The target is a putative Se/S carrier protein-like domain-containing protein from Holophagaceae.

Target sequence, possibly one domain of the protein: MLLLATYPSTHAALRAEQRLKAAGFAVDLIPVPRQIRSSCGFCLLVETAGTEGPVRDSGPEGLWTVLDPLPGNPRRRYEPHP

Starting nanobody, numbered sequentially along the chain: QVQLVESGGGLVQAGGSLRLSCAASGISVSNSKMAWYRQDPGKQRALVARISSDGTAAYDDSVKGRFTISRDNAKNTVHLQMNSLKPEDTAVYYCNAIPLFSDYSYWGQGTQVTVSS

The two are predicted to dock like this:
């Protein structure tokens, strides 16, 4: 499952990236998509194997489920993640 | 405009090797995160291997030490070297591309890998 995590600052996002990578998660730092409101311009894209605890412990402001694009538009879609 | 074409799948005996290729057009692999995913019937696609634009690779635990992801920027291709194949590696394998600083995601059509006992 692919999650997008937003953070209160770029520094917080960078620190979370380091910690999640060290814990064995596939993590990428990307610009916050236009569809998502965030305190800073970068967020994390995290592949989980159904274990969300470390992502929640990394201090995100928001979590989003990443959905595949609709046909004809390569832009990913996002839904709030409980 | 963007196209990812996988090749190199097929039938192989357990313990054998395959090399998957993903030919990209309309995007640059050097400016993208590239990945291989697998899909089992009735399941969501699962990450197998990924390579960042800087060449840093990451692997699912089940394939570490057996699979190697690599990139050829001059040919605009990505490869998955699959060694010591097991029957549980049988799946459809998909190439995925995420251009840097983008919320776009592109997928190939998939290539079947079948590992017999």
């Amino acid at each position: 499952m692919l999650l997008l995590a937003t953070y209160p600052s770029t520094h917080a996002a960078l620190r979370a990236e380091q910690r999640l990578k060290a814990a064995g998660f596939a993590v990428d730092l990307i610009p916050v998509p236009r569809q998502i409101r965030s305190s800073c311009g970068f967020c994390l894209l995290v592949e989980t194997a159904g274990t969300e605890g470390p992502v929640r412990d990394s201090g995100p402001e928001g979590l989003w489920t990443v959905l595949d694009p609709l046909p004809g538009n390569p832009r990913r879609r996002y839904e709030p993640h409980p | 405009q963007v196209q990812l074409v996988e090749s190199g799948g097929g039938l192989v005996q357990a313990g054998g090797s395959l090399r998957l290729s993903c030919a990209a057009s309309g995007i640059s692999v050097s400016n993208s995160k590239m990945a291989w995913y697998r899909q089992d019937p009735g399941k969501q696609r699962a990450l197998v291997a990924r390579i960042s634009s800087d060449g840093t690779a990451a692997y699912d635990d089940s394939v570490k030490g057996r699979f190697t992801i690599s990139r050829d920027n001059a040919k605009n291709t990505v490869h998955l070297q699959m060694n010591s194949l097991k029957p549980e590696d049988t799946a459809v394998y998909y190439c995925n591309a995420i251009p840097l600083f983008s919320d776009y995601s592109y997928w190939g059509q998939g290539t079947q890998v079948t590992v017999s006992s």

All structures and binding effects described here are computed, and none has been tested by experiment.

## Positions 33, 104 and 106

What do Lys33Asn in the nanobody's CDR1 and Tyr104Trp and Tyr106Phe in CDR3 do together? The starting design, which serves as the template, has no reliable placement on the target, so the old residues have no assignable contacts. The variant ranks lower. It too lacks a dependable pose, and no mutation can be singled out.

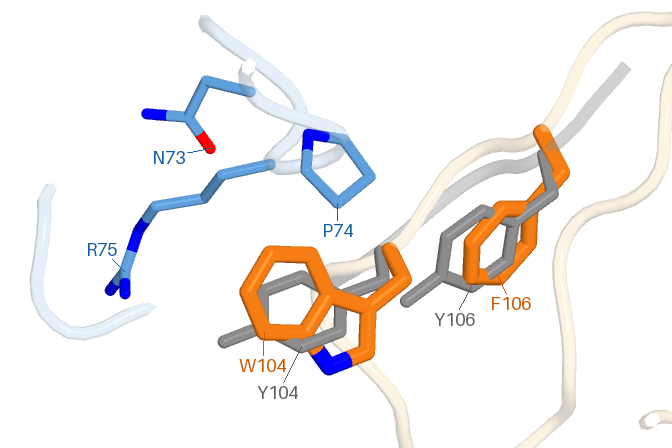
Tyr104Trp and Tyr106Phe with target Asn73, Pro74 and Arg75, showing old side chains in gray, new ones in orange and target residues in blue. Only one of the repeated predictions is pictured each time, with dashes for its possible hydrogen bonds; the text counts only contacts that most of the models share.

## Tyrosine at 33

How does Lys33Tyr fare, replacing a lysine of unknown contacts with an aromatic ring? By the model, this variant is less likely to bind. Its position on the target remains uncertain, leaving the decline unexplained.

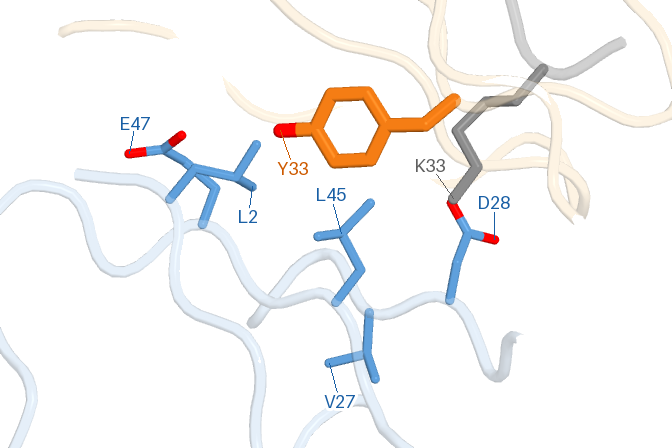
Lys33Tyr with target Leu2, Val27, Asp28, Leu45 and Glu47.

## Glycine at 103

What if Asp103Gly removes an acidic CDR3 side chain whose partners are undetermined? Predicted affinity is lower. No clear pose emerges, so lost charge and added flexibility are only possible causes.

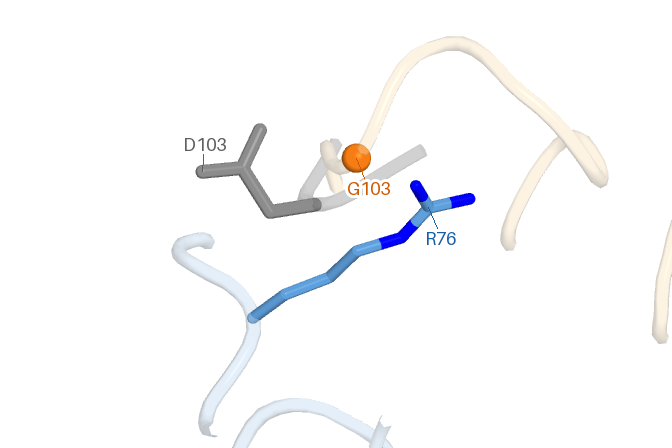
Asp103Gly with target Arg76, the old binder laid onto the new pose.

## Aspartate at 106

What comes of Tyr106Asp, which trades a CDR3 ring with no established contacts for a small acid? The mutation is predicted to destabilize the complex. The binding mode stays unresolved and offers no explanation.

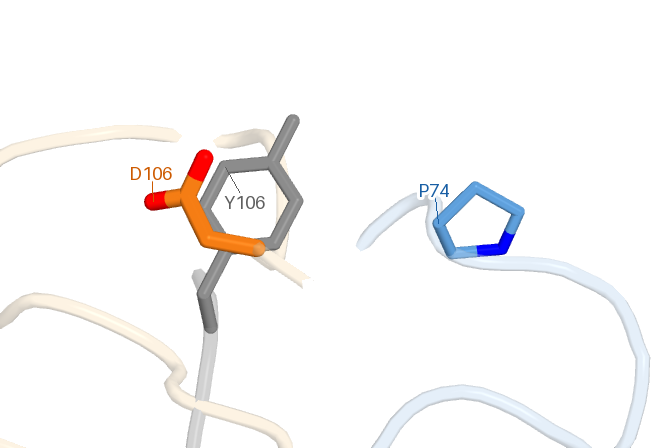
Tyr106Asp with target Pro74.

## Serine at 103

How does Asp103Ser do, putting a hydroxyl in place of the same unplaced carboxylate? It ranks lower than the template, still without a trustworthy pose. Since glycine and serine both fall short, something about aspartate's shape or polarity may matter.

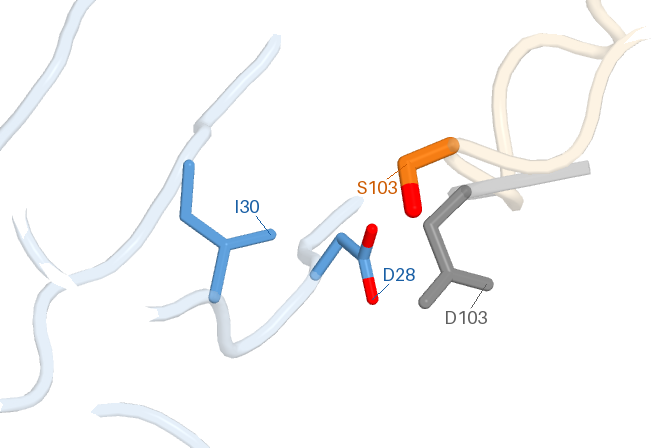
Asp103Ser with target Asp28 and Ile30, the old binder laid onto the new pose.

## Serine at 99

What happens when Pro99Ser replaces a CDR3 proline that has no defined contacts? The variant is far more likely to bind, by the model, and becomes the template. The nanobody now takes a definite position, with the Ser99 backbone hydrogen bonding to target Arg76. Proline restricts the backbone and lacks an amide hydrogen, so removing it may let the loop adopt a shape that fits the target.

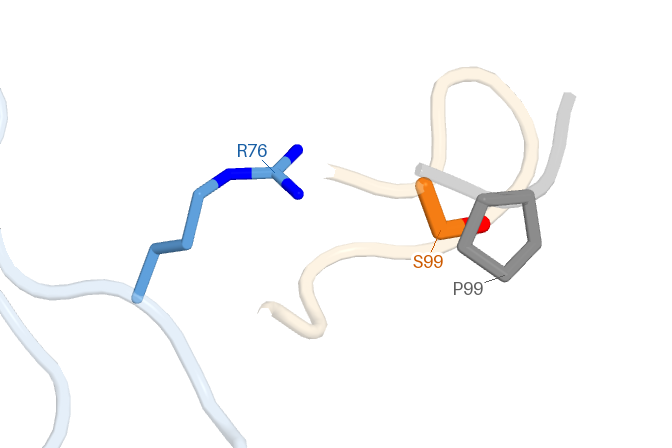
Pro99Ser with target Arg76.

## Phenylalanine at 59

Does Tyr59Phe matter, given that this CDR2 tyrosine only grazes target Ala49? Predicted affinity is about the same, and the template is kept. Phenylalanine makes equally slight contact, suggesting the hydroxyl adds little in this design. Elsewhere, binder Asp103 gains a salt bridge to target Arg75, with no evident benefit.

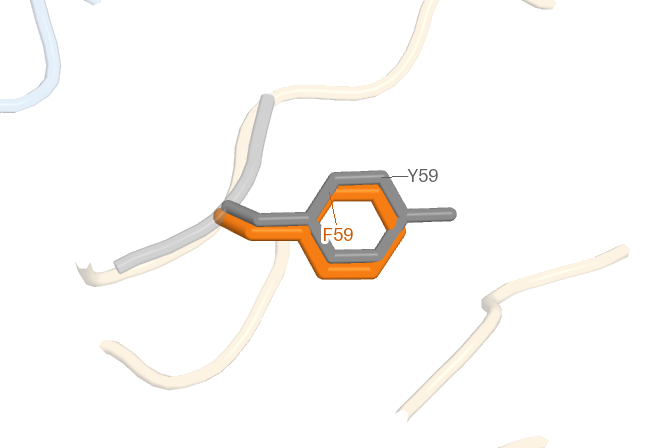
Tyr59Phe, with no target residue close enough to be drawn.

## Lysine at 105

What does Ser105Lys do where the CDR3 serine rests against target Pro69 and Arg76 and shares a backbone hydrogen bond with Pro74? It is predicted to destabilize the complex greatly. Yet lysine keeps those contacts and adds a salt bridge to target Asp68, while binder Ile98, Asp103 and Trp107 also gain contacts. These changes do not explain the loss, though a long, positive side chain beside target Arg76 may carry a cost.

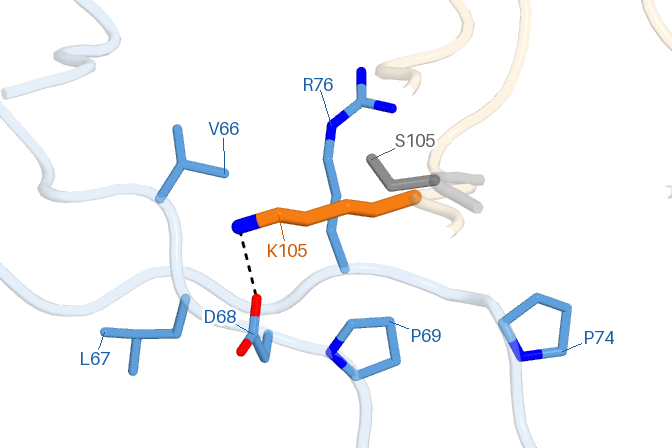
Ser105Lys with target Asp68, Pro69, Pro74 and Arg76.

## Isoleucine at 56

How does Thr56Ile change a CDR2 position that lies against target Ala26? Predicted affinity is higher, and the mutation is carried forward. Isoleucine retains Ala26 and also reaches target Lys21, Gly24 and Phe25. Its larger, nonpolar side chain probably covers this patch more fully than threonine can.

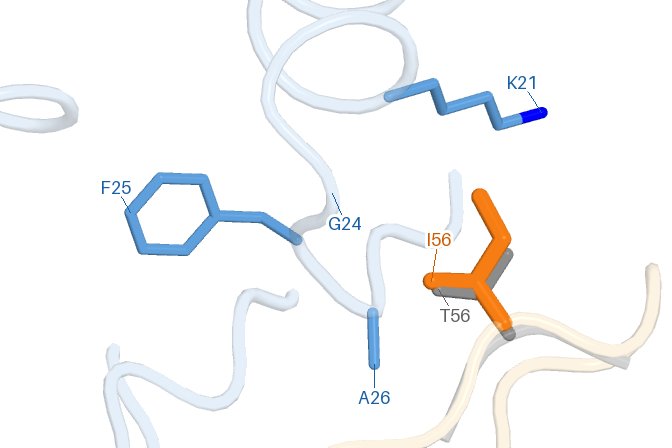
Thr56Ile with target Lys21, Gly24, Phe25 and Ala26.

## Glycine at 102

What follows from Ser102Gly, at a CDR3 residue whose backbone hydrogen bonds to target Arg76? The variant ranks far lower. Glycine has no lasting contact with the target, and a new hydrogen bond from binder Asp103 to target Gln35 does not compensate. Glycine's flexibility may loosen the loop, showing how even a backbone contact can depend on the side chain.

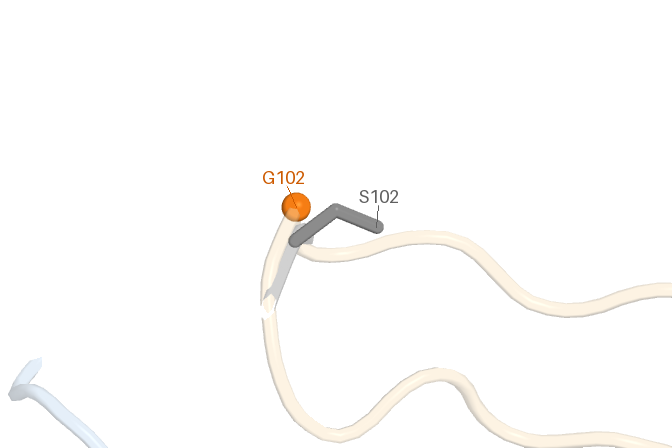
Ser102Gly, with no target residue close enough to be drawn.

## Asparagine at 103

What is the effect of Asp103Asn, where the aspartate pairs backbone to backbone with target Arg76? By the model, binding is about as likely as before, so aspartate stays. Asparagine preserves the pairing, lies against target Arg75 and Tyr78, and adds hydrogen bonds to Tyr78 and the Arg76 backbone. A polar group of this size may matter more than its charge, although glycine and serine were tried on a different template.

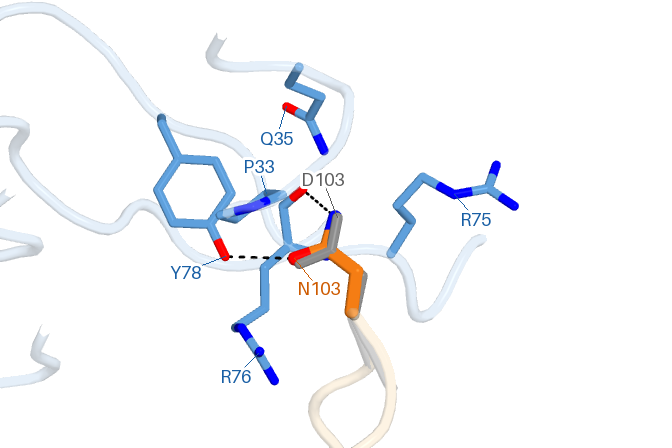
Asp103Asn with target Pro33, Gln35, Arg75, Arg76 and Tyr78.

## Glutamate at 56

What does Ile56Glu do to the position covering target Lys21, Gly24, Phe25 and Ala26? The variant is less likely to bind, by the model. Glutamate touches only Ala26, as threonine did, and forms no salt bridge with Lys21. This patch appears to reward nonpolar coverage over a complementary charge.

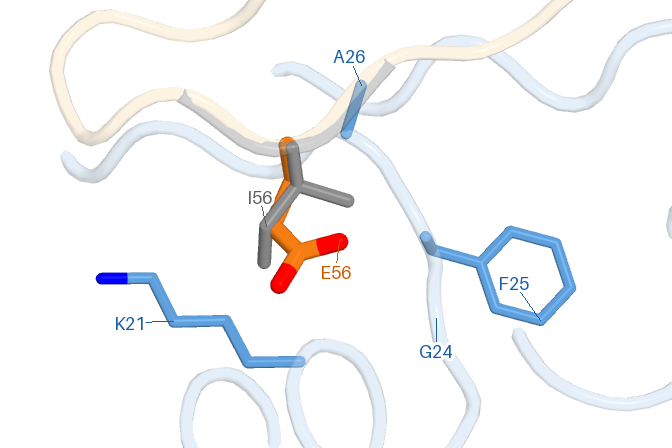
Ile56Glu with target Lys21, Gly24, Phe25 and Ala26.

## Positions 53, 59 and 100

How do Ser53Thr, Tyr59Arg and Leu100Met fare together? In CDR2, Ser53 hydrogen bonds to target Asp28 and Tyr59 brushes Ala49, while Leu100 in CDR3 sits against target Asp28 and Ile30. Predicted affinity is much lower, and the pose becomes unreliable. Disturbing the fit around Asp28 is a plausible cause, but the mutations cannot be separated.

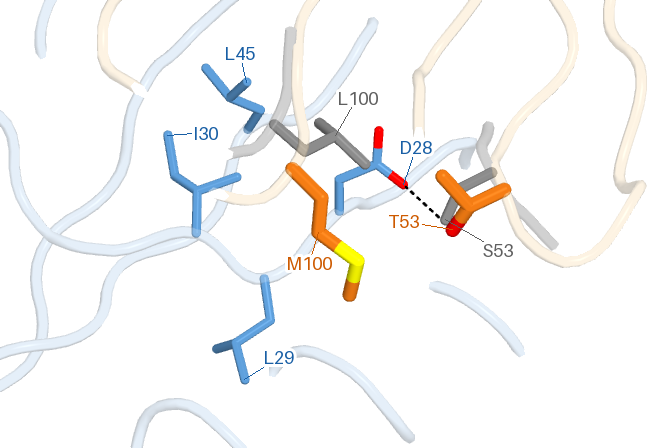
Leu100Met and Ser53Thr with target Asp28, Leu29, Ile30 and Leu45.

## Positions 52, 53 and 99

What happens with Ser52Lys, Ser53Arg and Ser99Tyr? Ser52 touches target Ala26, Ser53 hydrogen bonds to target Asp28, and the Ser99 backbone bonds to target Arg76. The combination is predicted to destabilize the complex severely, and no dependable placement remains. Bulky replacements may crowd these close contacts, though none is tested alone.

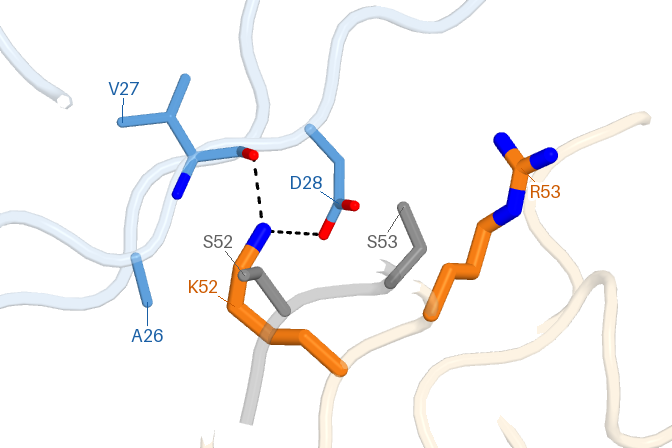
Ser52Lys and Ser53Arg with target Ala26, Val27 and Asp28.

## Positions 33, 101 and 104

What do Lys33Leu, Phe101Leu and Tyr104Glu bring? Lys33 touches target Leu2, hydrogen bonds to the backbones of Ala26 and Leu45, and forms a salt bridge with Asp28. Phe101 has no stable contact, while Tyr104 lies against target Pro74 and Arg75 and bonds through its backbone to Arg76. The variant ranks higher and becomes the template.

Leu33 gives up the polar bonds and nestles against target Leu2 and Leu45, and binder Ile98 also meets Leu2. Leu101 makes no steady contact, and Glu104 keeps Pro74 and Arg76 but loses Arg75. A more hydrophobic contact at 33 or an acid near the target's arginines could help, but the credit belongs to the set.

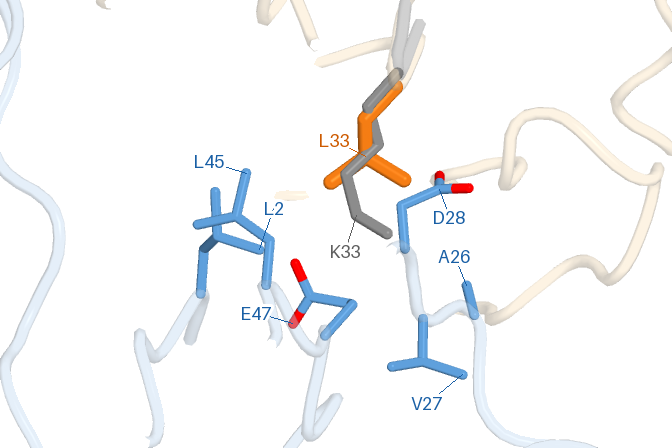
Lys33Leu with target Leu2, Ala26, Val27, Asp28, Leu45 and Glu47.

## Position 59 on this template

How does Tyr59Phe behave now, with the tyrosine still just skimming target Ala49? The variant is far less likely to bind, by the model, and loses its defined pose. So slight a contact does not explain this. The same mutation was neutral earlier, so its effect may depend on the surrounding sequence or reflect uncertainty in the prediction.

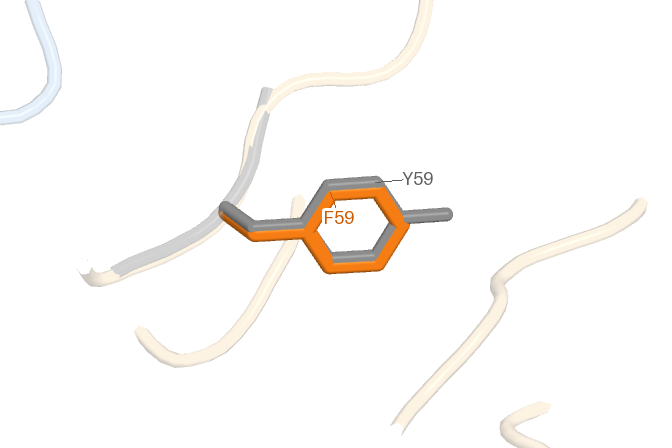
Tyr59Phe, with the variant laid onto the earlier design's pose and no target residue close enough to be drawn.

## Positions 53, 56 and 102

What is the result of combining Ser53Ala, Ile56Val and Ser102Ile? Ser53 hydrogen bonds to target Asp28, Ile56 covers target Lys21 and Gly24 through Ala26, and the Ser102 backbone bonds to target Arg76. Predicted affinity is far lower, and the placement is no longer clear. The lost hydroxyl at 53, reduced coverage at 56 or branching at 102 could each contribute.

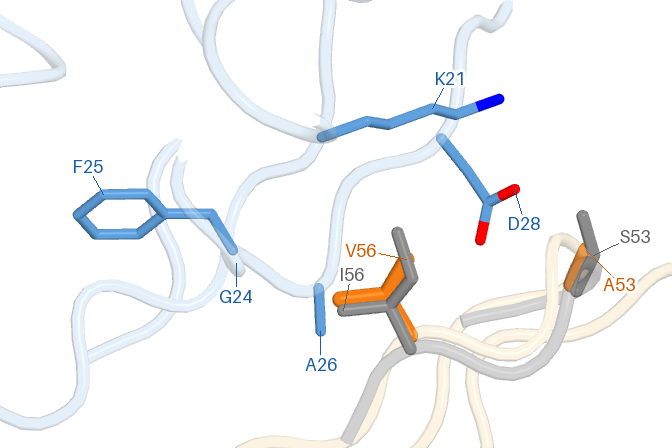
Ile56Val and Ser53Ala with target Lys21, Gly24, Phe25, Ala26 and Asp28, the variant laid onto the earlier design's pose.

## Valine at 58

What does Ala58Val change where the CDR2 alanine touches target Glu47? The variant ranks about level with the template and is not adopted. Valine additionally reaches target Phe25, Ala26 and Ala49, so there seems to be room for it, but the wider contact brings no predicted gain.

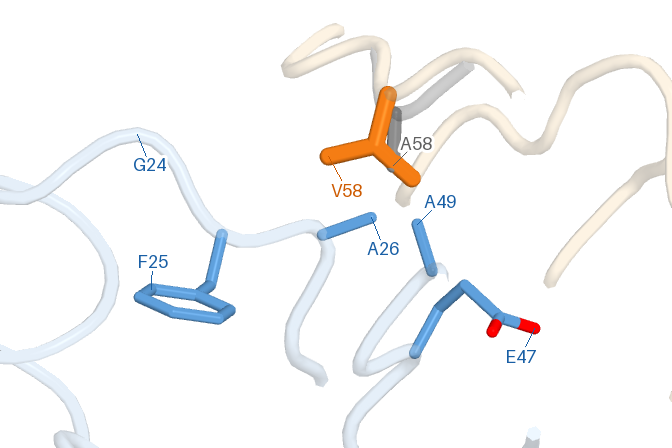
Ala58Val with target Phe25, Ala26, Glu47 and Ala49.

## Serine at 55

Does Gly55Ser make a difference at a CDR2 position with no persistent target contact? Predicted affinity is essentially unchanged, and glycine stays. Serine does not engage the target either, which may explain the tolerance, although binder Ile56 loses touch with target Phe25.

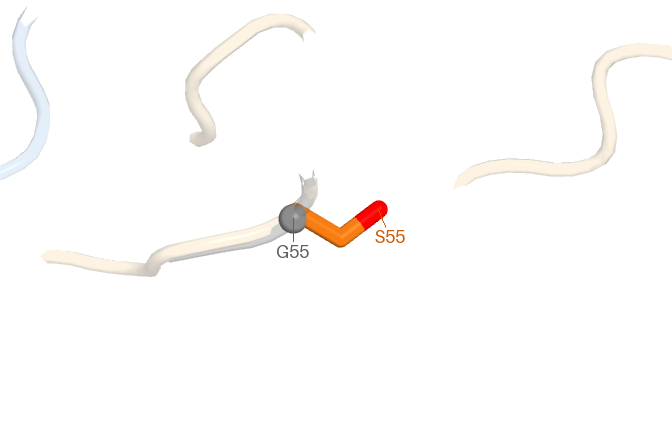
Gly55Ser, with no target residue close enough to be drawn.

## What the predictions favor

The best design carries Lys33Leu, Thr56Ile, Pro99Ser, Phe101Leu and Tyr104Glu. It ranks far higher than the start and has a confidently modeled interface.

Final sequence: QVQLVESGGGLVQAGGSLRLSCAASGISVSNSLMAWYRQDPGKQRALVARISSDGIAAYDDSVKGRFTISRDNAKNTVHLQMNSLKPEDTAVYYCNAISLLSDESYWGQGTQVTVSS

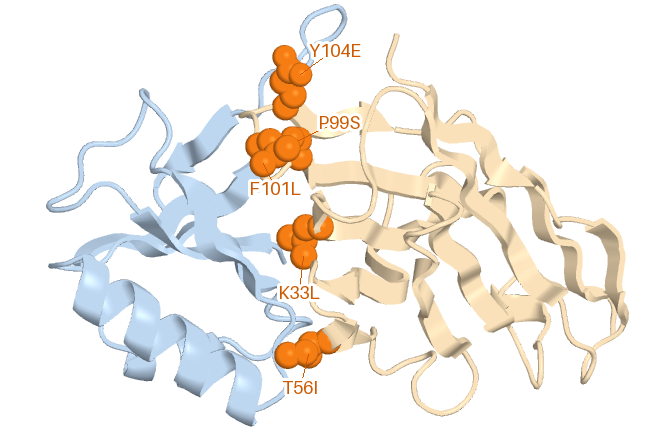
The whole final complex, with the target pale blue, the binder pale orange and the side chains that differ from the start as orange spheres.

The predictions favor a CDR3 whose backbone can hydrogen bond along target Pro74 to Arg76, using binder positions 99 and 102 through 105. Serine suits 99, 102 and 105. Position 103 accepts aspartate or asparagine, and in the final model Asp103 forms salt bridges with target Arg75 and Arg76 and hydrogen bonds with Gln35 and Tyr78.

Nonpolar side chains carry much of the remaining interface: binder Ile56 on the patch around target Phe25, Leu100 by target Ile30, and Leu33 and Ile98 on target Leu2, though Leu33 is supported only as part of a combination. Around them, binder Ser53 hydrogen bonds to target Asp28, Arg50 pairs with target Glu47, and Asp54 pairs with target Lys21. These last two salt bridges were never varied.

The predictions argue against proline at 99, glycine at 102, lysine at 105 and glutamate at 56, and more tentatively against replacing Ser53 or Tyr59. Added contacts alone do not ensure higher predicted affinity, as the variants at 58, 103 and 105 show.